# Fitting antibody loops to a fungal thiamine-binding domain

A protein surface that mixes prolines and small polar side chains with a few charged ones poses an awkward chemical problem. A binder has to cover scattered patches of nonpolar carbon without leaving the hydroxyls, charges and backbone groups between them cut off from water and without partners. The site considered here, made of helix, loop and a short piece of strand, is such a surface. It belongs to a thiamine-binding protein domain-containing protein from Agaricomycetes, and the binder was an antibody Fv, the paired variable domains of a heavy and a light chain.

Target sequence: MEQNYDINMYLTVTLAPNSPYNKSPEALSTIHPLITHVGQVGALDDVQMLSVSKQGWAQRSEEVLASLKAAQGINRVDVQSLRQRSKRDEL

Starting design: VH: EVQLVQSGAEVKKPGSSVKVSCKASGYTTTHVAISWVRQAPGQGLEWMGVIFLSGVFKNYAQKFQGRVTITADESTSTAYMELSSLRSEDTAVYYCARSRPGTSRILQYWGQGTLVTVSS VL: NFMLTQPHSVSESPGKTVTISCTRSSGLIDSFLVQWYQQRPGSAPTTVIYETSKRPSGVPDRFSGSIDSSSNSASLTISGLKTEDEADYYCQSPEFGVLYLVFGGGTKLTVL

Every structure described here was computed, as was every judgment that a mutation strengthened, weakened or preserved binding; nothing was measured. Residues are numbered sequentially along each chain, not by an antibody numbering scheme. Each mutant was made from, and compared with, the best design up to that point, called the current lead.

Mutant 1. Heavy Phe52Ile changed a residue in the CDR-H2 binding loop whose ring lay against target Glu26, Ala27 and Thr30. Predicted affinity fell below that of the current lead, and the starting design was kept. The mutant could not be placed on the target with confidence, so its contacts are unknown. A plausible reading is that a shorter, branched side chain could not cover this stretch of helix as a flat ring did.

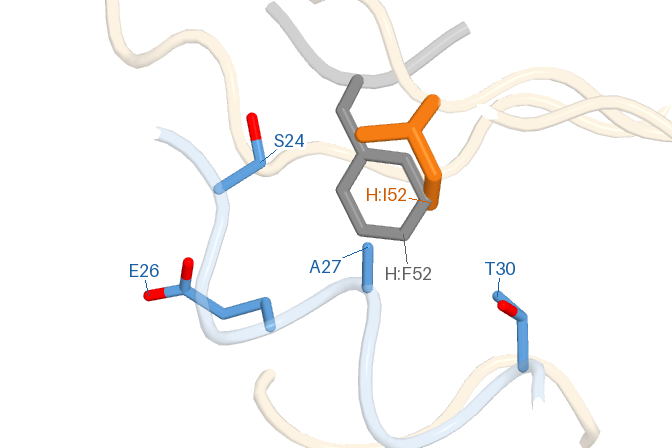
Heavy Phe52Ile, with the old side chain in gray, the new one in orange, and target Ser24, Glu26, Ala27 and Thr30 in blue. Each close-up shows one of several predicted models, with close polar atoms joined by dashes; only those that persist from model to model count as bonds in the text.

Mutant 2. Heavy Arg105Tyr replaced a CDR-H3 arginine that rested on target Pro33. When it was introduced, modelled binding held roughly steady, and the current lead did not change. The tyrosine also rested on Pro33. Elsewhere, heavy His31 gained a hydrogen bond to the backbone of target Lys23, and light Phe96 met target Glu63. Aromatic rings generally sit well against proline, which may be why tyrosine could stand in for arginine despite lacking its charge.

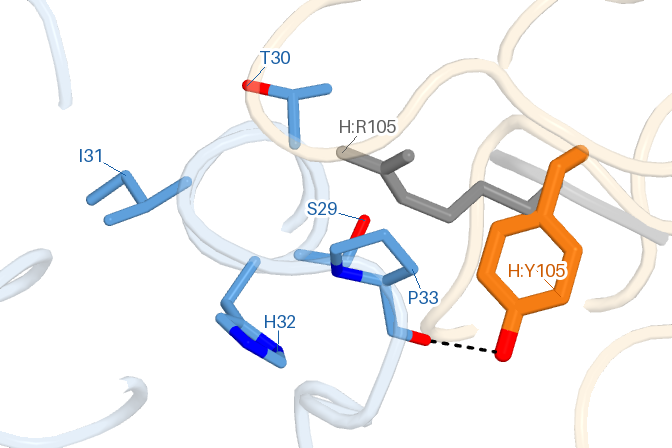
Heavy Arg105Tyr beside the target segment from Ser29 to Pro33.

Mutant 3. Heavy Thr29Ser and light Pro94Ser were made together. The threonine, in CDR-H1, had no consistent contact with the target, while the proline, in CDR-L3, only grazed target Pro33. The pair was predicted to be favorable for binding, and both mutations were carried forward. Each serine had the same marginal relationship to the target as the residue it replaced, so the contacts do not explain the gain. A change in loop shape or flexibility is possible, but neither mutation can be credited alone.

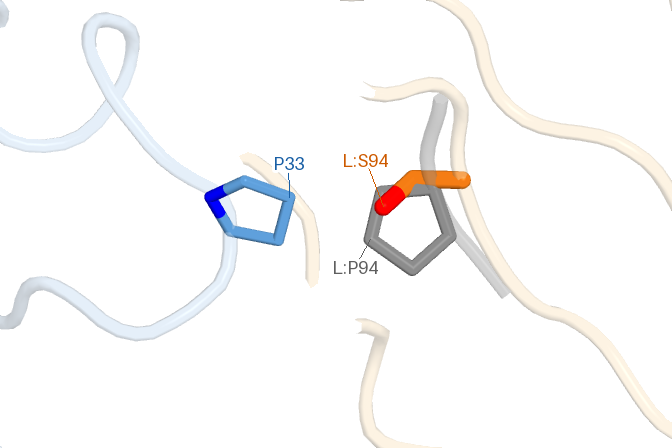
Light Pro94Ser with target Pro33.

Mutant 4. Heavy Val32Gly removed a CDR-H1 side chain at a position that brushed target Glu26. With the glycine in place, the antibody was predicted to outbind the current lead, and it took over that role. The glycine still only brushed Glu26. Its neighbor, heavy His31, stopped packing against that glutamate, and light Phe96 came up against target Glu63. These shifts offer no clear explanation, though losing the branched side chain may have given the surrounding loops room to settle.

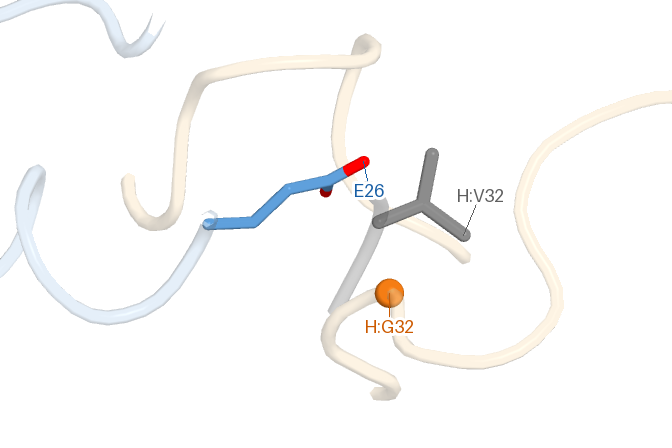
Heavy Val32Gly with target Glu26.

Mutant 5. Heavy Ser104Tyr altered a CDR-H3 serine that hydrogen-bonded to target Ser29 through both its backbone and its side chain. The computed verdict was a severely impaired binder, and the serine stayed. The tyrosine lay against target Thr30, but the bonds to Ser29 were gone, as was the contact between light Phe96 and target Glu63. Tyrosine also carries a hydroxyl, but at the far end of a rigid ring, probably much too far out to reproduce serine's short-range geometry.

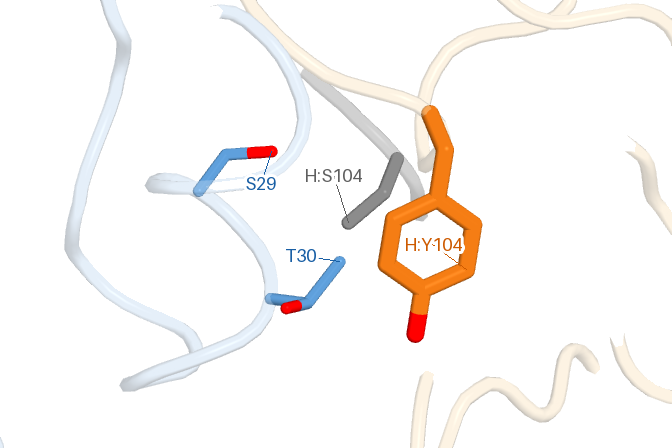
Heavy Ser104Tyr beside target Ser29 and Thr30.

Mutant 6. Heavy Phe57Lys exchanged a CDR-H2 ring that nestled against target Pro20, Tyr21, Ser24 and Ala27. If this mutation was made, binding was expected to be far poorer, so it was dropped. No reliable bound arrangement emerged. That patch offers mostly nonpolar surface, and a flexible lysine would presumably cover it poorly while bringing a charge that is costly to take out of water.

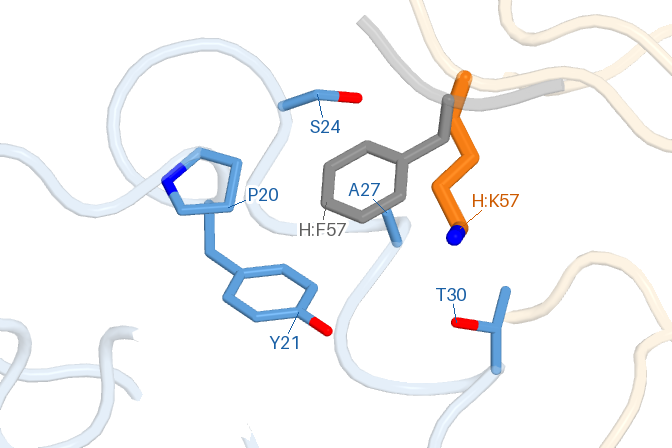
Heavy Phe57Lys among target Pro20, Tyr21, Ser24, Ala27 and Thr30.

Mutant 7. Heavy Arg105Asn shortened a residue that, in the current lead, hydrogen-bonded to the backbone of target Ser29 and Thr30 and lay along Thr30 and Pro33. Predicted affinity dropped steeply, and the arginine was retained. The asparagine made a hydrogen bond to the backbone of Pro33 but kept none of the earlier interactions. Since tyrosine had been tolerated here in the starting design, lost reach and packing seem a likelier cause than lost charge alone.

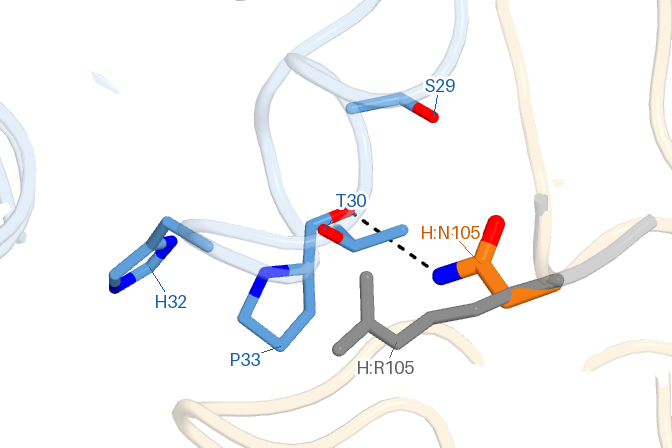
Heavy Arg105Asn with target Ser29, Thr30, His32 and Pro33.

Mutant 8. Heavy Phe57Val came paired with heavy Gly102Asp. The phenylalanine covered target Pro20, Tyr21, Ser24 and Ala27, and the glycine, in CDR-H3, formed a backbone-to-backbone hydrogen bond with target His37. When both mutations entered the current lead, modelled binding declined sharply, and neither was kept. The complex was too uncertain to read contacts from. Valine may have been too small for the patch, or aspartate may have crowded the close approach to the target's strand, but this mutant could not separate the two effects.

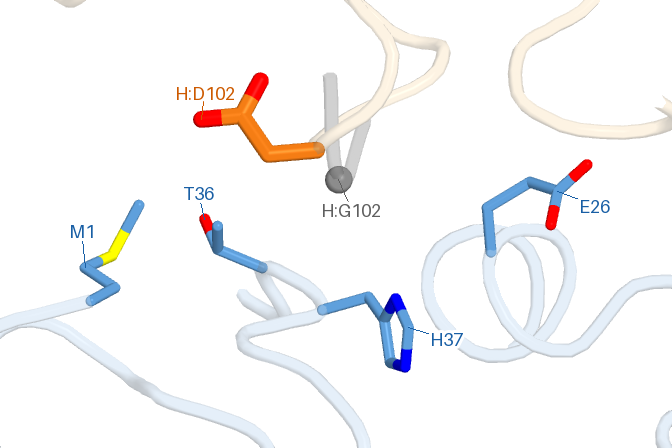
Heavy Gly102Asp with target Met1, Glu26, Thr36 and His37.

Mutant 9. Heavy Thr103Tyr enlarged a CDR-H3 residue that made only glancing contact with target Glu26, Ser29 and Thr36. The mutation was computed to be strongly unfavorable for binding and was set aside. The model gave no dependable placement for it. Heavy position 103 lies between Gly102 and Ser104, both of which hydrogen-bonded to the target, so a bulky ring may have been hard to accommodate where the loop ran so close.

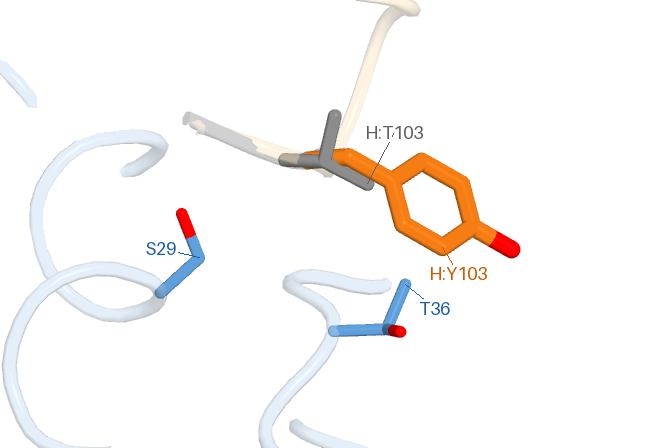
Heavy Thr103Tyr beside target Ser29 and Thr36.

Mutant 10. Light Phe32Ala cut back a CDR-L1 ring that leaned on target Pro33. With alanine there, the antibody appeared in the calculations to bind better than the current lead, which it replaced. The alanine only skimmed Pro33, and light Phe96 lost its packing against target His32 and Glu63. Lost contacts do not account for a predicted gain. One possibility is that the ring had crowded nearby loops, at a cost greater than the value of its packing.

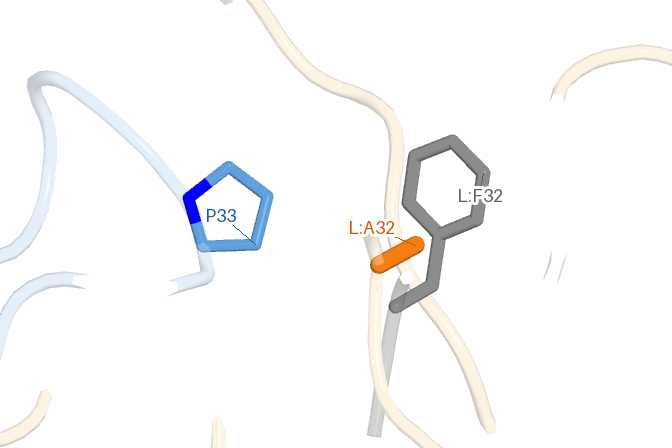
Light Phe32Ala with target Pro33.

Mutant 11. Heavy Phe52Trp put a larger aromatic group in place of the ring covering target Glu26, Ala27 and Thr30. The prediction was a much weaker binder, and the current lead stood. The tryptophan kept Ala27 and Thr30 but traded Glu26 for Ser24. Elsewhere, the backbone of heavy Gly102 gained a hydrogen bond to target Glu26, light Ala32 and Phe96 settled onto target Pro33 and His32 respectively, and light Ser31 lost its hydrogen bond to target Arg60. Taken with the isoleucine result, this suggests a space that suited phenylalanine's particular size and shape.

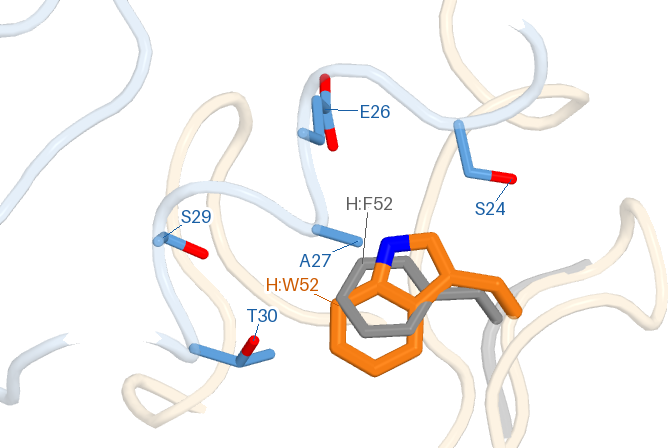
Heavy Phe52Trp among target Ser24, Glu26, Ala27, Ser29 and Thr30.

Mutant 12. Heavy Arg105Asn was made again, now alongside light Ala32. The arginine still bonded to the backbone of target Ser29 and Thr30 and packed against Thr30 and Pro33. If asparagine took its place, binding was predicted to be much poorer, and the mutation was rejected. As before, it offered only a hydrogen bond to the backbone of Pro33. The light chain contacts shifted as in mutant 11, but mutant 7 had fared badly without those shifts, which points to the shortened side chain as the likelier cause.

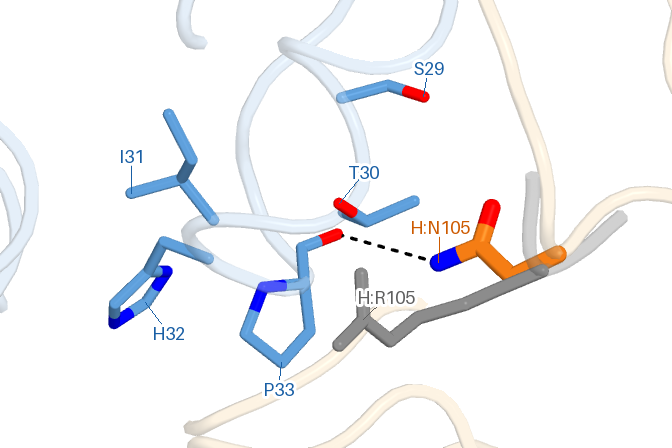
Heavy Arg105Asn beside the target segment from Ser29 to Pro33.

Mutant 13. Heavy Phe52Val was combined with heavy Arg98Asn. The phenylalanine sat on target Glu26, Ala27 and Thr30, while the arginine, at the base of CDR-H3, just reached Glu26. Predicted affinity was greatly diminished, and both mutations were discarded. No trustworthy model of the complex was obtained. Valine plausibly shared isoleucine's shortcomings, and removing a positive charge near a glutamate could also have hurt, though the share of each is unknown.

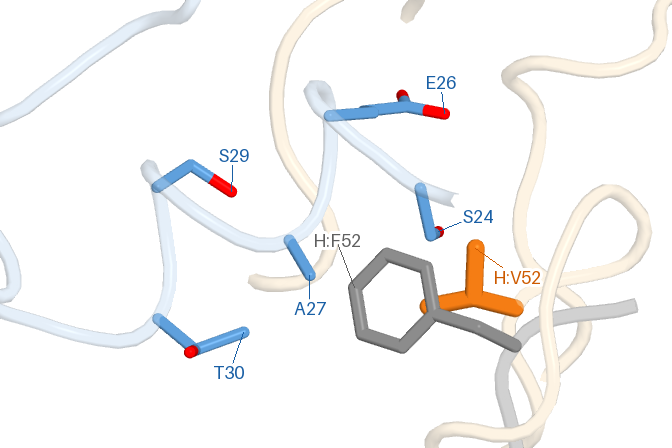
Heavy Phe52Val with target Ser24, Glu26, Ala27, Ser29 and Thr30.

Mutant 14. Heavy Thr103Tyr was repeated in the current lead, where the threonine still lightly touched target Glu26, Ser29 and Thr36. When it went in, computed binding fell a long way, so threonine remained. This time the tyrosine could be seen resting on Thr36. In CDR-H2, however, heavy Val56 lost its packing on target Lys23 and heavy Phe57 its packing on Ser24, while light Ser31 lost its hydrogen bond to Arg60. Light Ala32 gained contact with target Pro33, and light Phe96 with His32 and Glu63. The ring may have made room for itself by nudging the antibody out of its better fit.

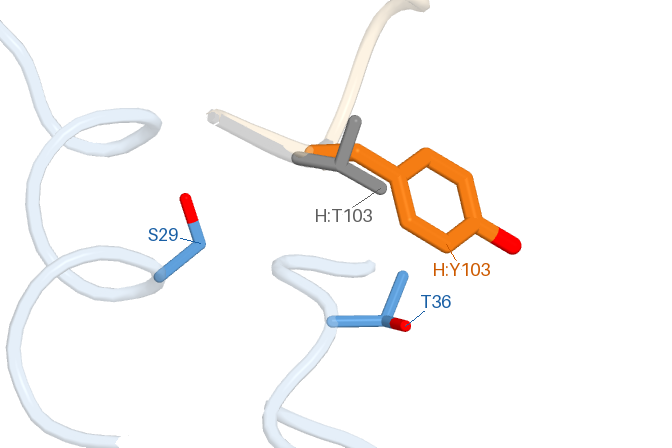
Heavy Thr103Tyr shown with target Ser29 and Thr36.

Mutant 15. Light Leu99His replaced a CDR-L3 leucine that pressed against target Thr30. It was predicted to be highly unfavorable for binding and was not adopted. The histidine still met Thr30, but heavy Ser104 lost its side-chain hydrogen bond to target Ser29, and the light chain shifts of mutant 11 recurred. A flat, polar ring probably suited threonine's methyl group less well than leucine did, and may have disturbed the hydrogen bonding next door.

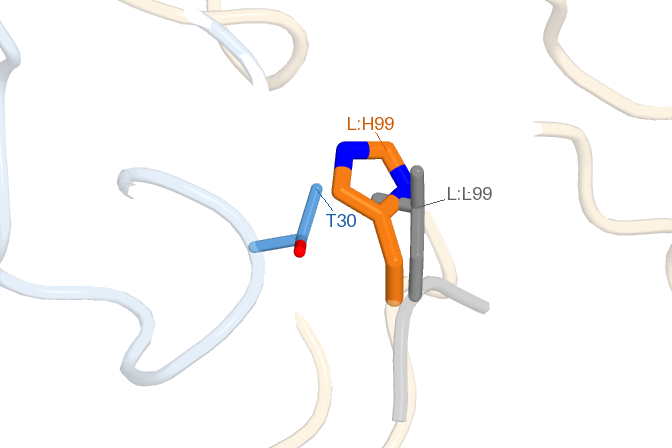
Light Leu99His with target Thr30.

The best design overall was mutant 10, which carried heavy Thr29Ser, heavy Val32Gly, light Phe32Ala and light Pro94Ser. It was predicted to bind far better than the starting design, and its interface was modelled with confidence.

Final design: VH: EVQLVQSGAEVKKPGSSVKVSCKASGYTSTHGAISWVRQAPGQGLEWMGVIFLSGVFKNYAQKFQGRVTITADESTSTAYMELSSLRSEDTAVYYCARSRPGTSRILQYWGQGTLVTVSS VL: NFMLTQPHSVSESPGKTVTISCTRSSGLIDSALVQWYQQRPGSAPTTVIYETSKRPSGVPDRFSGSIDSSSNSASLTISGLKTEDEADYYCQSSEFGVLYLVFGGGTKLTVL

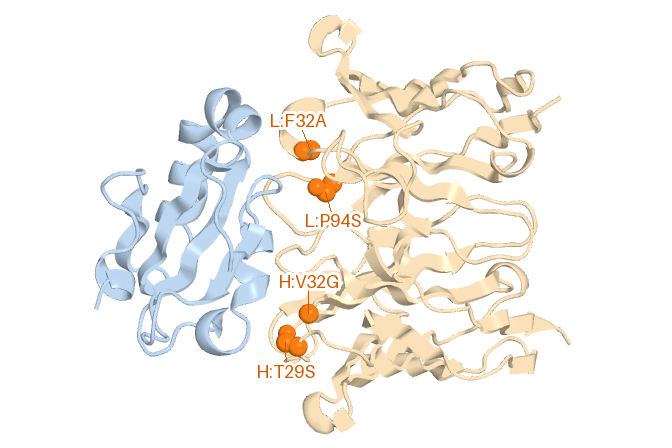
The whole final complex, with the target in pale blue, the antibody in pale orange, and the side chains that differ from the start as orange spheres.

The predictions favored an interface carried mainly by two heavy chain loops. In CDR-H2, they favored Phe52 over target Glu26, Ala27 and Thr30, and Phe57 against the patch around target Pro20 and Tyr21. In CDR-H3, they favored a compact run of Gly102, Thr103 and Ser104, which allowed hydrogen bonds to target His37 and Ser29. Heavy position 105 appeared to need a side chain large enough to pack on target Pro33, such as arginine or, at least in the starting design, tyrosine.

On the light chain, nonpolar Leu99 was preferred to histidine against target Thr30. Light Ser31 and Leu33, like heavy Ser54 and Val56, also contacted the target, but they were never varied. At the margins, the predictions favored small residues, including glycine at heavy position 32 and alanine at light position 32, even at the price of some contacts. They argued against resizing the ring at heavy 52, putting lysine at heavy 57, fitting bulky rings into heavy 103 or 104, and shortening heavy 105 to asparagine.